# Minibinder design against Legionella 6,7-dimethyl-8-ribityllumazine synthase

Target sequence: MQNTALTTEDTSRVSSFSVAIIVGVFNREITQALQEGTITQLKNRGICEEDIMILEVPGAVEIPLVAQRLAASGKAEVIIALGSVIRGDTSHYDLVCNIASQGCLQVSLNYSLPVIFGLLTTENEEQAWDRLGGKYGHKGIELANAAIQMHQLLSQPPCKV

Starting binder: SEAELDAMRRAAPRIFRAYIGHWRRTVADQLGTDEAVRRHDEFIAEHEDAGLDNLLRAYGLSR

In silico complex, binder last:
Amino acid sequence: MQNTALTTEDTSRVSSFSVAIIVGVFNREITQALQEGTITQLKNRGICEEDIMILEVPGAVEIPLVAQRLAASGKAEVIIALGSVIRGDTSHYDLVCNIASQGCLQVSLNYSLPVIFGLLTTENEEQAWDRLGGKYGHKGIELANAAIQMHQLLSQPPCKV
Amino acid sequence: SEAELDAMRRAAPRIFRAYIGHWRRTVADQLGTDEAVRRHDEFIAEHEDAGLDNLLRAYGLSR
């Protein structure tokens, strides 16, 4: 049965909330495709275009500083960090990935604000494109859905359990 | 209300663990090496108490 890839979970609508997307534009064609897929899915799930902020930074290592400034401003309820790091394109692949991931997690813990970490980390460019609408689906859809899920998780009123 | 505060006190650790679990899975998926996962686990262990305290404070549950 085709069309099961368009599950009810992927199309269920939510009340809109403020989302900031911070995109490291190193490898711009890849990050633009990632960003477009993320925005498309956010809108499909009910996030209004006026609730989506987009900020560009040179690369993944610059994301945590901007994330911290946004978190401190109170203008975003969720931050989505987007980027692409290809092992052949950087001499310090592991260091870049660790700085970006730990920095984003630290911001999240300091401000009790969901940060969705969407750094495509691949051996080569072909593998990155496989995650952007190729044989492995689109990473941006996963990230948008995670943003909604984590926003719901952290914004819950007192639950009955 | 007191009942709501008690419910949030019980829920906050579960919410925090679920969020941290999401991050652990993200690191495993995206960074993929035993070294990166180990470093991330050490980072979490060092910061998780403060992170949970911050979440409780955000819910109005200081103490």

None of these binders has been made or assayed; all structures and effects on binding are predictions.

## Around target Leu109

After p.Phe16Val, the binder is predicted to lose much of its affinity relative to the starting design, which is the initial parent sequence. Phe16, in binder helix 1, rests against target Leu109, whereas the valine variant has no reliable pose. A short, branched side chain probably cannot reach far enough to cover that leucine.

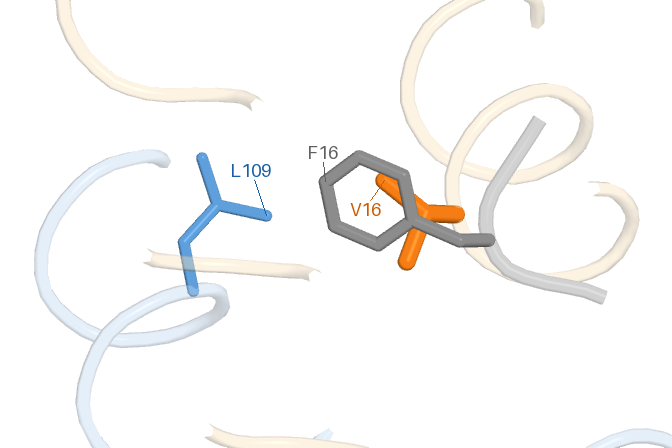
The p.Phe16Val mutation beside target Leu109, with the old side chain gray, the new one orange and target residues blue. Dashes in these pictures mark polar contacts in a single prediction; the text goes by what most predictions agree on, which may be fewer bonds.

With p.Asn54His in place, the modelled binder engages the target far worse than the parent sequence does. In binder helix 2, Asn54 hydrogen-bonds to the backbone of target Leu109, while its own backbone bonds to target Ser112. The variant cannot be placed with confidence, perhaps because a ring cannot reproduce the compact amide's geometry.

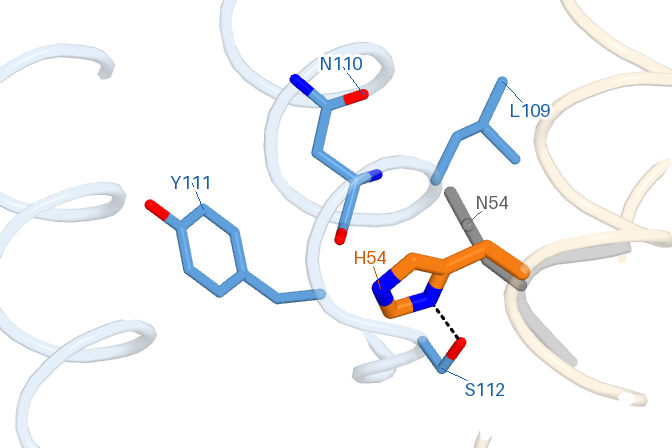
The p.Asn54His mutation with target Leu109, Asn110, Tyr111 and Ser112.

## The ends of the binder helices

Calculations indicate that p.Gln30Glu is roughly neutral toward complex formation, and it is not retained. At the end of helix 1, Gln30 hydrogen-bonds to target Lys139 and the backbone of target Phe117 and Leu119. Glutamate keeps the residue's main-chain bond to target Thr121 but gives up the bonds to the target backbone, forming salt bridges with target Arg131 and Lys139. Binder Asp29 loses its bridge to Lys139, and binder Trp23 its packing on target Val115. Gains and losses appear to cancel.

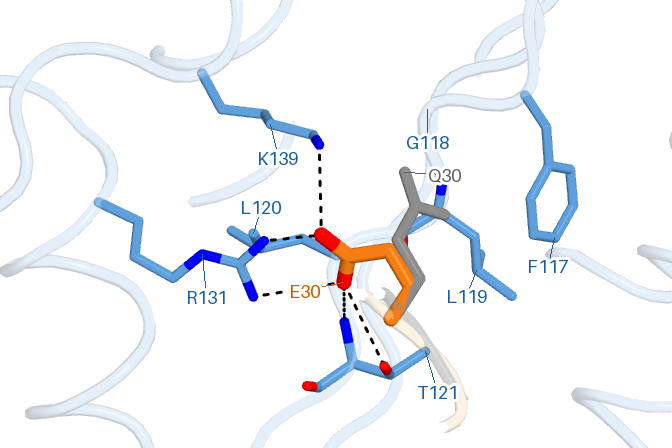
The p.Gln30Glu mutation with target Phe117, Leu119, Thr121, Arg131 and Lys139.

Variant p.Ala58Glu shows a large loss in computed affinity. Ala58, late in helix 2, only grazes target Ser112, and glutamate presses against it. The added contact does not explain the loss, though a larger, charged group may be hard to accommodate here.

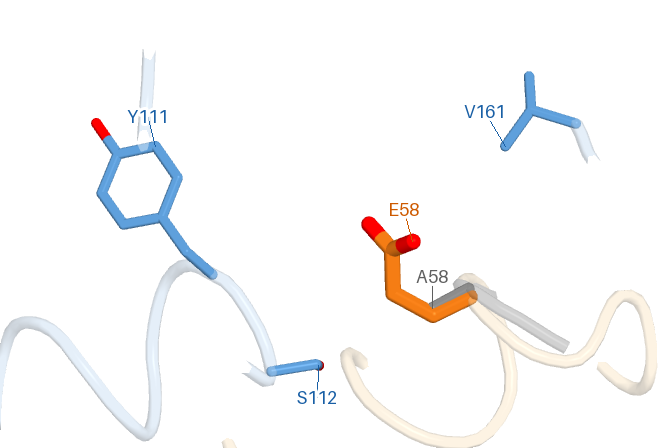
The p.Ala58Glu mutation with target Tyr111, Ser112 and Val161.

## The target helix around Leu105

With the parent sequence as the baseline, p.Phe43Ser lowers predicted affinity. Phe43, in helix 2, lies across target Gln102, Leu105 and Gln106; serine offers only a hydrogen bond to Gln102. Binder Arg39 and Asn54 gain hydrogen bonds, but binder Ile44 leaves Leu105 and Trp23 loses its hold on target Val115. The polar gains seemingly cannot replace the nonpolar cover.

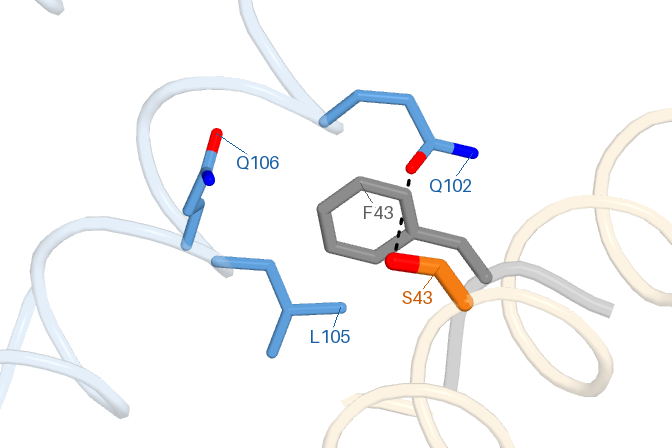
The p.Phe43Ser mutation with target Gln102, Leu105 and Gln106.

If p.Trp23Met is made, the binder is expected to bind far worse. Trp23, in helix 1, nestles among target Ser101, Cys104, Leu105, Val115 and Phe117 and hydrogen-bonds to the Val115 backbone. Methionine yields no dependable pose, plausibly because it has neither the indole's broad face nor its NH donor.

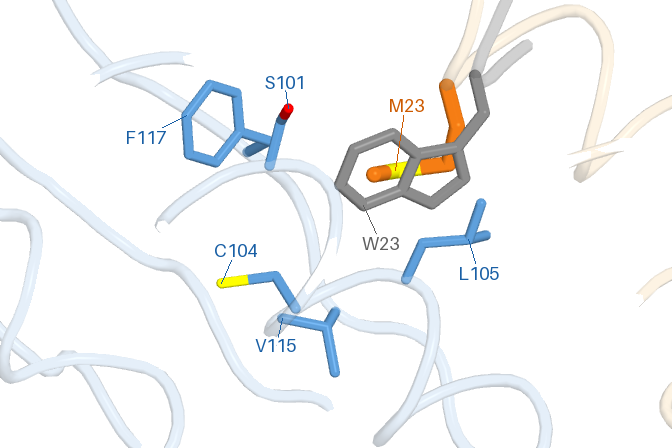
The p.Trp23Met mutation with target Ser101, Cys104, Leu105, Val115 and Phe117.

After p.Arg39Glu, predicted affinity is about level with the parent sequence, which stays unchanged. Arg39, in helix 2, just brushes target Asn98 and Gln102. Glutamate hydrogen-bonds to Asn98, and binder Gln30 gains packing on target Phe117. Tolerance of a charge reversal suggests that this position contributes little.

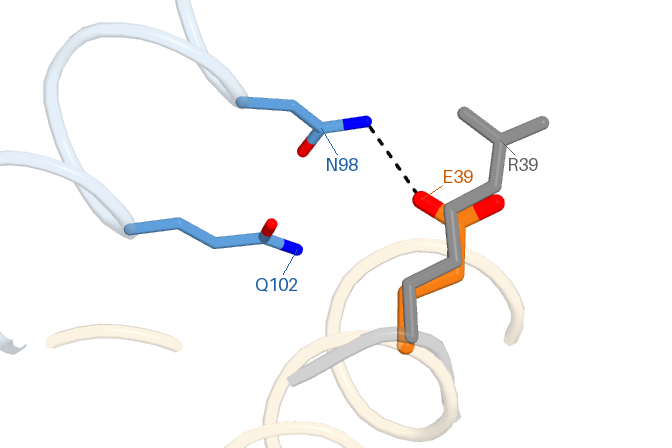
The p.Arg39Glu mutation with target Asn98 and Gln102.

## Helix 1 and the loop that follows

With p.Gln30Gly in place, modelled engagement is far worse, and no convincing pose emerges. Glycine removes the side chain that reaches target Lys139 and the backbone of target Phe117 and Leu119. Unlike glutamate, it supplies nothing in exchange, and it may also loosen the helix end.

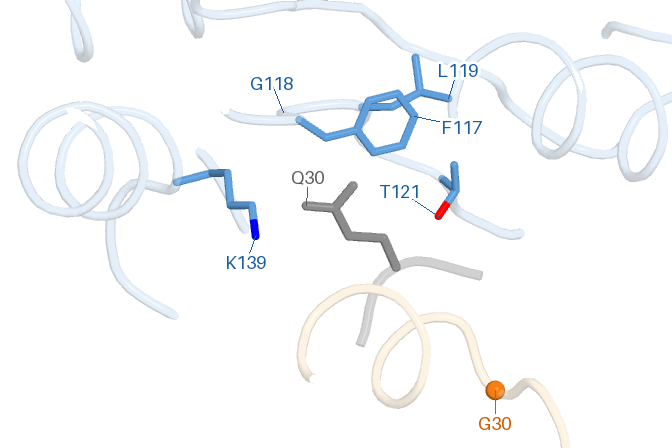
The p.Gln30Gly variant laid onto the earlier design's pose, with target Phe117, Leu119, Thr121 and Lys139.

Calculations indicate that p.Phe16Trp strongly disfavors complex formation. Tryptophan still contacts target Leu109, and binder Met8 gains contact with target Pro157, so the contacts leave the loss unexplained. Taken with the valine result, it suggests a site closely fitted to phenylalanine.

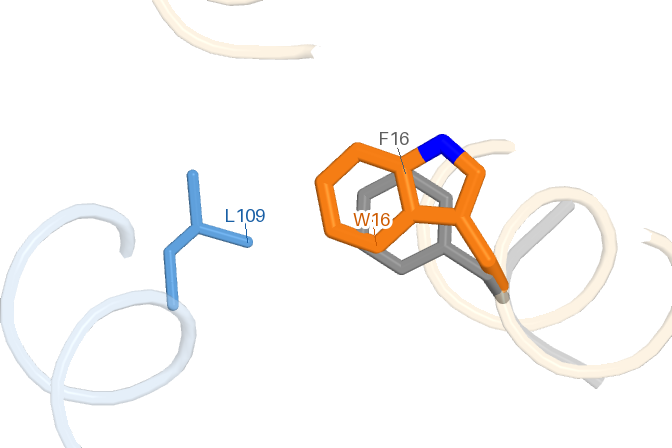
The p.Phe16Trp mutation with target Leu109.

Variant p.Tyr19Phe loses predicted affinity. Tyr19, in helix 1, sits against target Ser108, Pro114, Met150 and Leu154 and hydrogen-bonds to Ser108 and the target Val115 backbone. Phenylalanine lies against Ser108, Leu109 and Met150 without those bonds. Binder Gln30 gains packing on target Phe117, but binder Trp23 also lets go of Val115. The hydroxyl probably holds this stretch of helix in register.

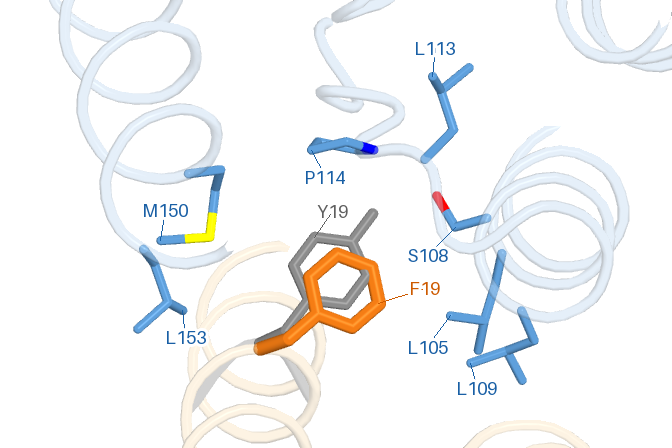
The p.Tyr19Phe mutation with target Ser108, Leu109, Pro114 and Met150.

## The edges of the interface

Against the parent sequence, p.Ala58Leu lowers computed affinity, though less than glutamate does. Leucine likewise turns alanine's light touch on target Ser112 into packing, while binder Trp23 loses packing on target Val115. Since charged and nonpolar replacements both fare worse, space is probably limited here.

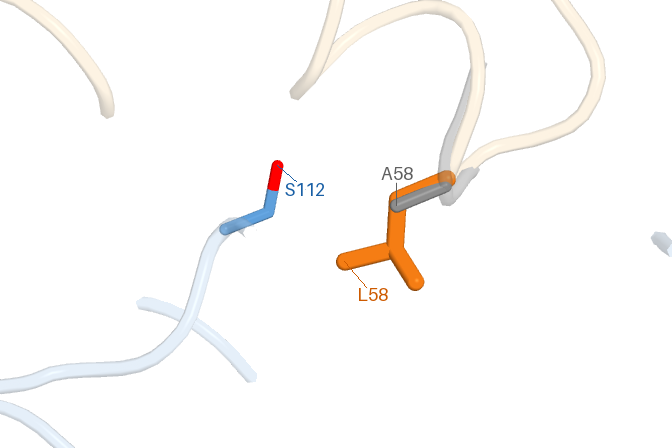
The p.Ala58Leu mutation with target Ser112.

If p.Leu31Phe is made, the binder is expected to bind worse. Leu31, in the loop between the helices, touches target Cys97. Phenylalanine also reaches target Ser101, Phe117 and Thr121, but binder Gln30 loses its hydrogen bond to target Lys139. The ring may win its extra surface by disturbing its neighbor.

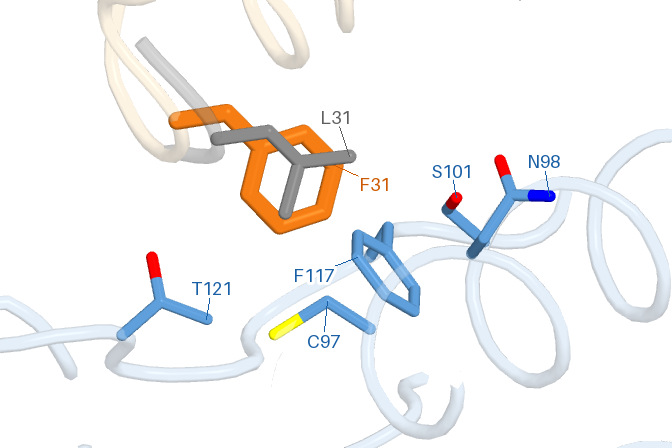
The p.Leu31Phe mutation with target Cys97, Ser101, Phe117 and Thr121.

After p.Tyr59Phe, the binder shows a large predicted loss in affinity and has no trustworthy pose. Tyr59, in helix 2, hydrogen-bonds to the backbone of target Leu154. Only the hydroxyl is removed, which points to that bond as an important fastening.

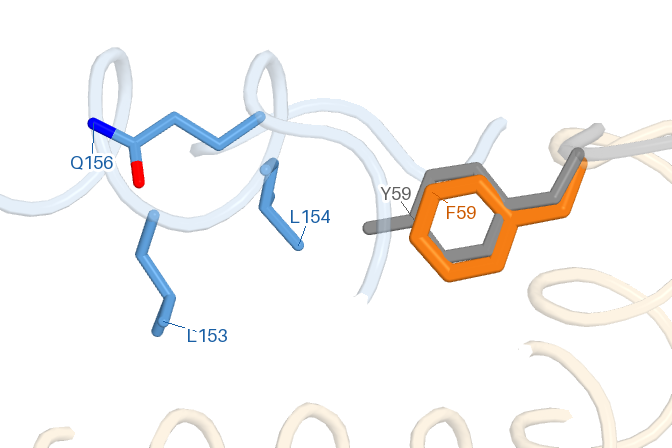
The p.Tyr59Phe mutation with target Leu153, Leu154 and Gln156.

With p.Leu55Ile in place, the target is engaged far worse in the model, and the pose is uncertain. Leu55, in helix 2, bonds to target Ser112 through its backbone, so its contacts do not account for a side-chain effect. Branching close to the main chain may distort the helix or its packing within the binder.

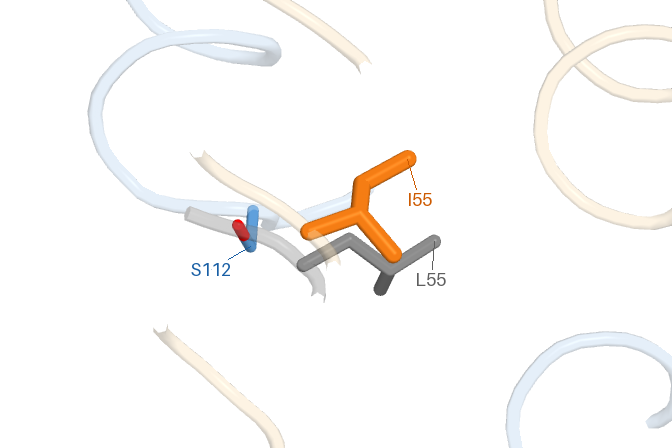
The p.Leu55Ile mutation with target Ser112.

Calculations indicate that p.Ala12Thr favors complex formation, and this variant becomes the parent sequence. Ala12, in helix 1, has no consistent target contact. Threonine lightly touches target Pro158, and binder Tyr59 gains packing on target Pro157. The added bulk may help seat the target's proline-rich tail, although so light a contact is only a partial explanation.

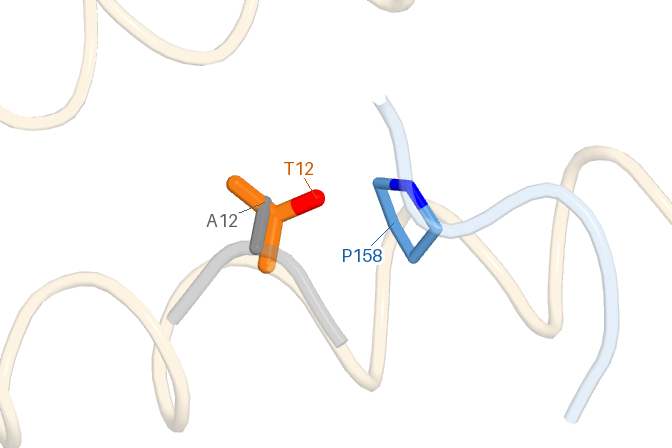
The p.Ala12Thr mutation with target Pro158.

## The central face and its polar border

Variant p.Gln30Lys, made on the Thr12 parent sequence, shows a large predicted loss in affinity and no settled pose. In this parent, Gln30 hydrogen-bonds to target Lys139, Thr121 and the Phe117 backbone. Lysine cannot accept hydrogen bonds through its side chain and would bring positive charge near target Arg131 and Lys139. Repulsion is a likely cause, consistent with glutamate being tolerated.

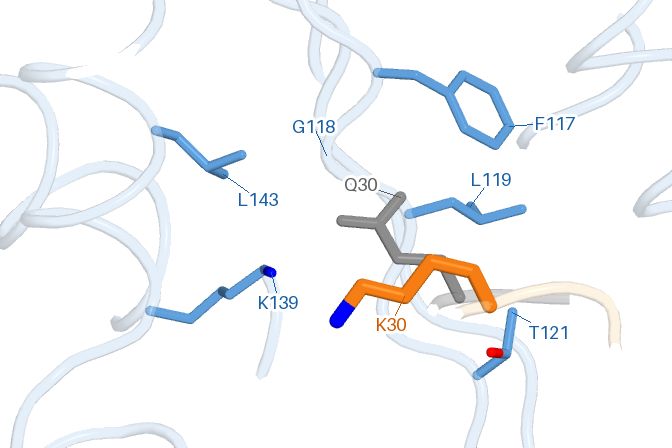
The p.Gln30Lys mutation with target Phe117, Leu119, Thr121 and Lys139.

Relative to the parent sequence, p.Tyr19Arg sharply lowers computed affinity and leaves the binder without a credible placement. Arginine can donate hydrogen bonds, but it substitutes a flexible, charged chain for the ring against target Pro114, Met150 and Leu154. With the milder phenylalanine loss, this suggests that ring and hydroxyl both matter.

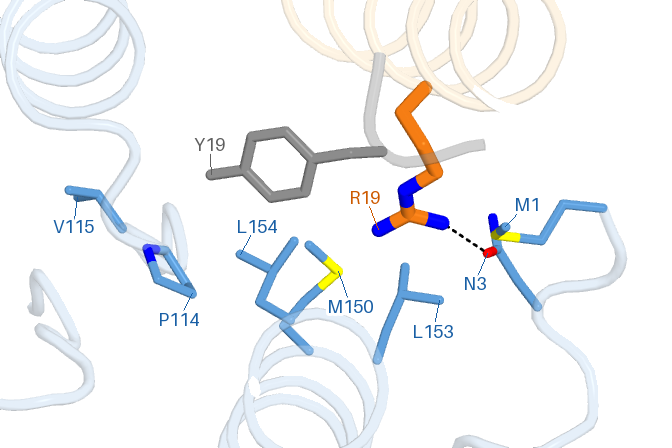
The p.Tyr19Arg mutation with target Pro114, Val115, Met150 and Leu154.

If p.His40Phe is made, the binder is expected to bind better, and the mutation is kept alongside Thr12. His40, in helix 2, lies against target Ser101, Gln102 and Leu105 and hydrogen-bonds to Ser101. Phenylalanine keeps the packing without the bond, and binder Asp29 gains a salt bridge to target Arg131. A nonpolar ring probably suits the surface around Leu105 better than imidazole does.

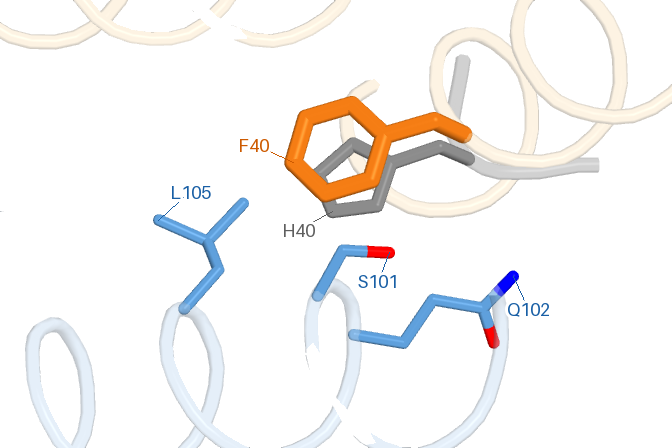
The p.His40Phe mutation with target Ser101, Gln102 and Leu105.

## What the target asks of a binder

The best design is p.Ala12Thr/p.His40Phe, which has a confidently modelled interface and is predicted to bind far better than the starting binder.

Final binder: SEAELDAMRRATPRIFRAYIGHWRRTVADQLGTDEAVRRFDEFIAEHEDAGLDNLLRAYGLSR

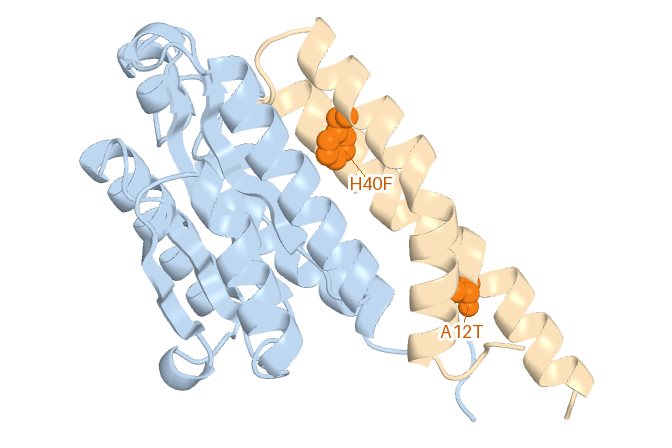
The whole final complex, with the target pale blue, the binder pale orange and side chains that differ from the start as orange spheres.

The predictions favor an aromatic binder face: Phe16 on target Leu109, Trp23 between target Leu105 and Phe117, and Phe40 and Phe43 over target Gln102 and Leu105. They also favor side chains that hydrogen-bond to the target backbone, namely binder Tyr19 and Trp23 to Val115, Asn54 to Leu109 and Tyr59 to Leu154.

Near target Arg131 and Lys139, binder position 30 does best with glutamine or glutamate, next to the salt-bridging Asp29. Threonine is preferred to alanine at binder position 12, and position 39 accepts either charge.

The predictions argue against removing the hydroxyl from Tyr19 or Tyr59, resizing Phe16, replacing Tyr19, Trp23 or Phe43 with nonaromatic residues, and putting glycine or lysine at position 30. They also disfavor isoleucine at 55 and extra bulk at 31, 54 or 58, even where the larger side chain touches more of the target.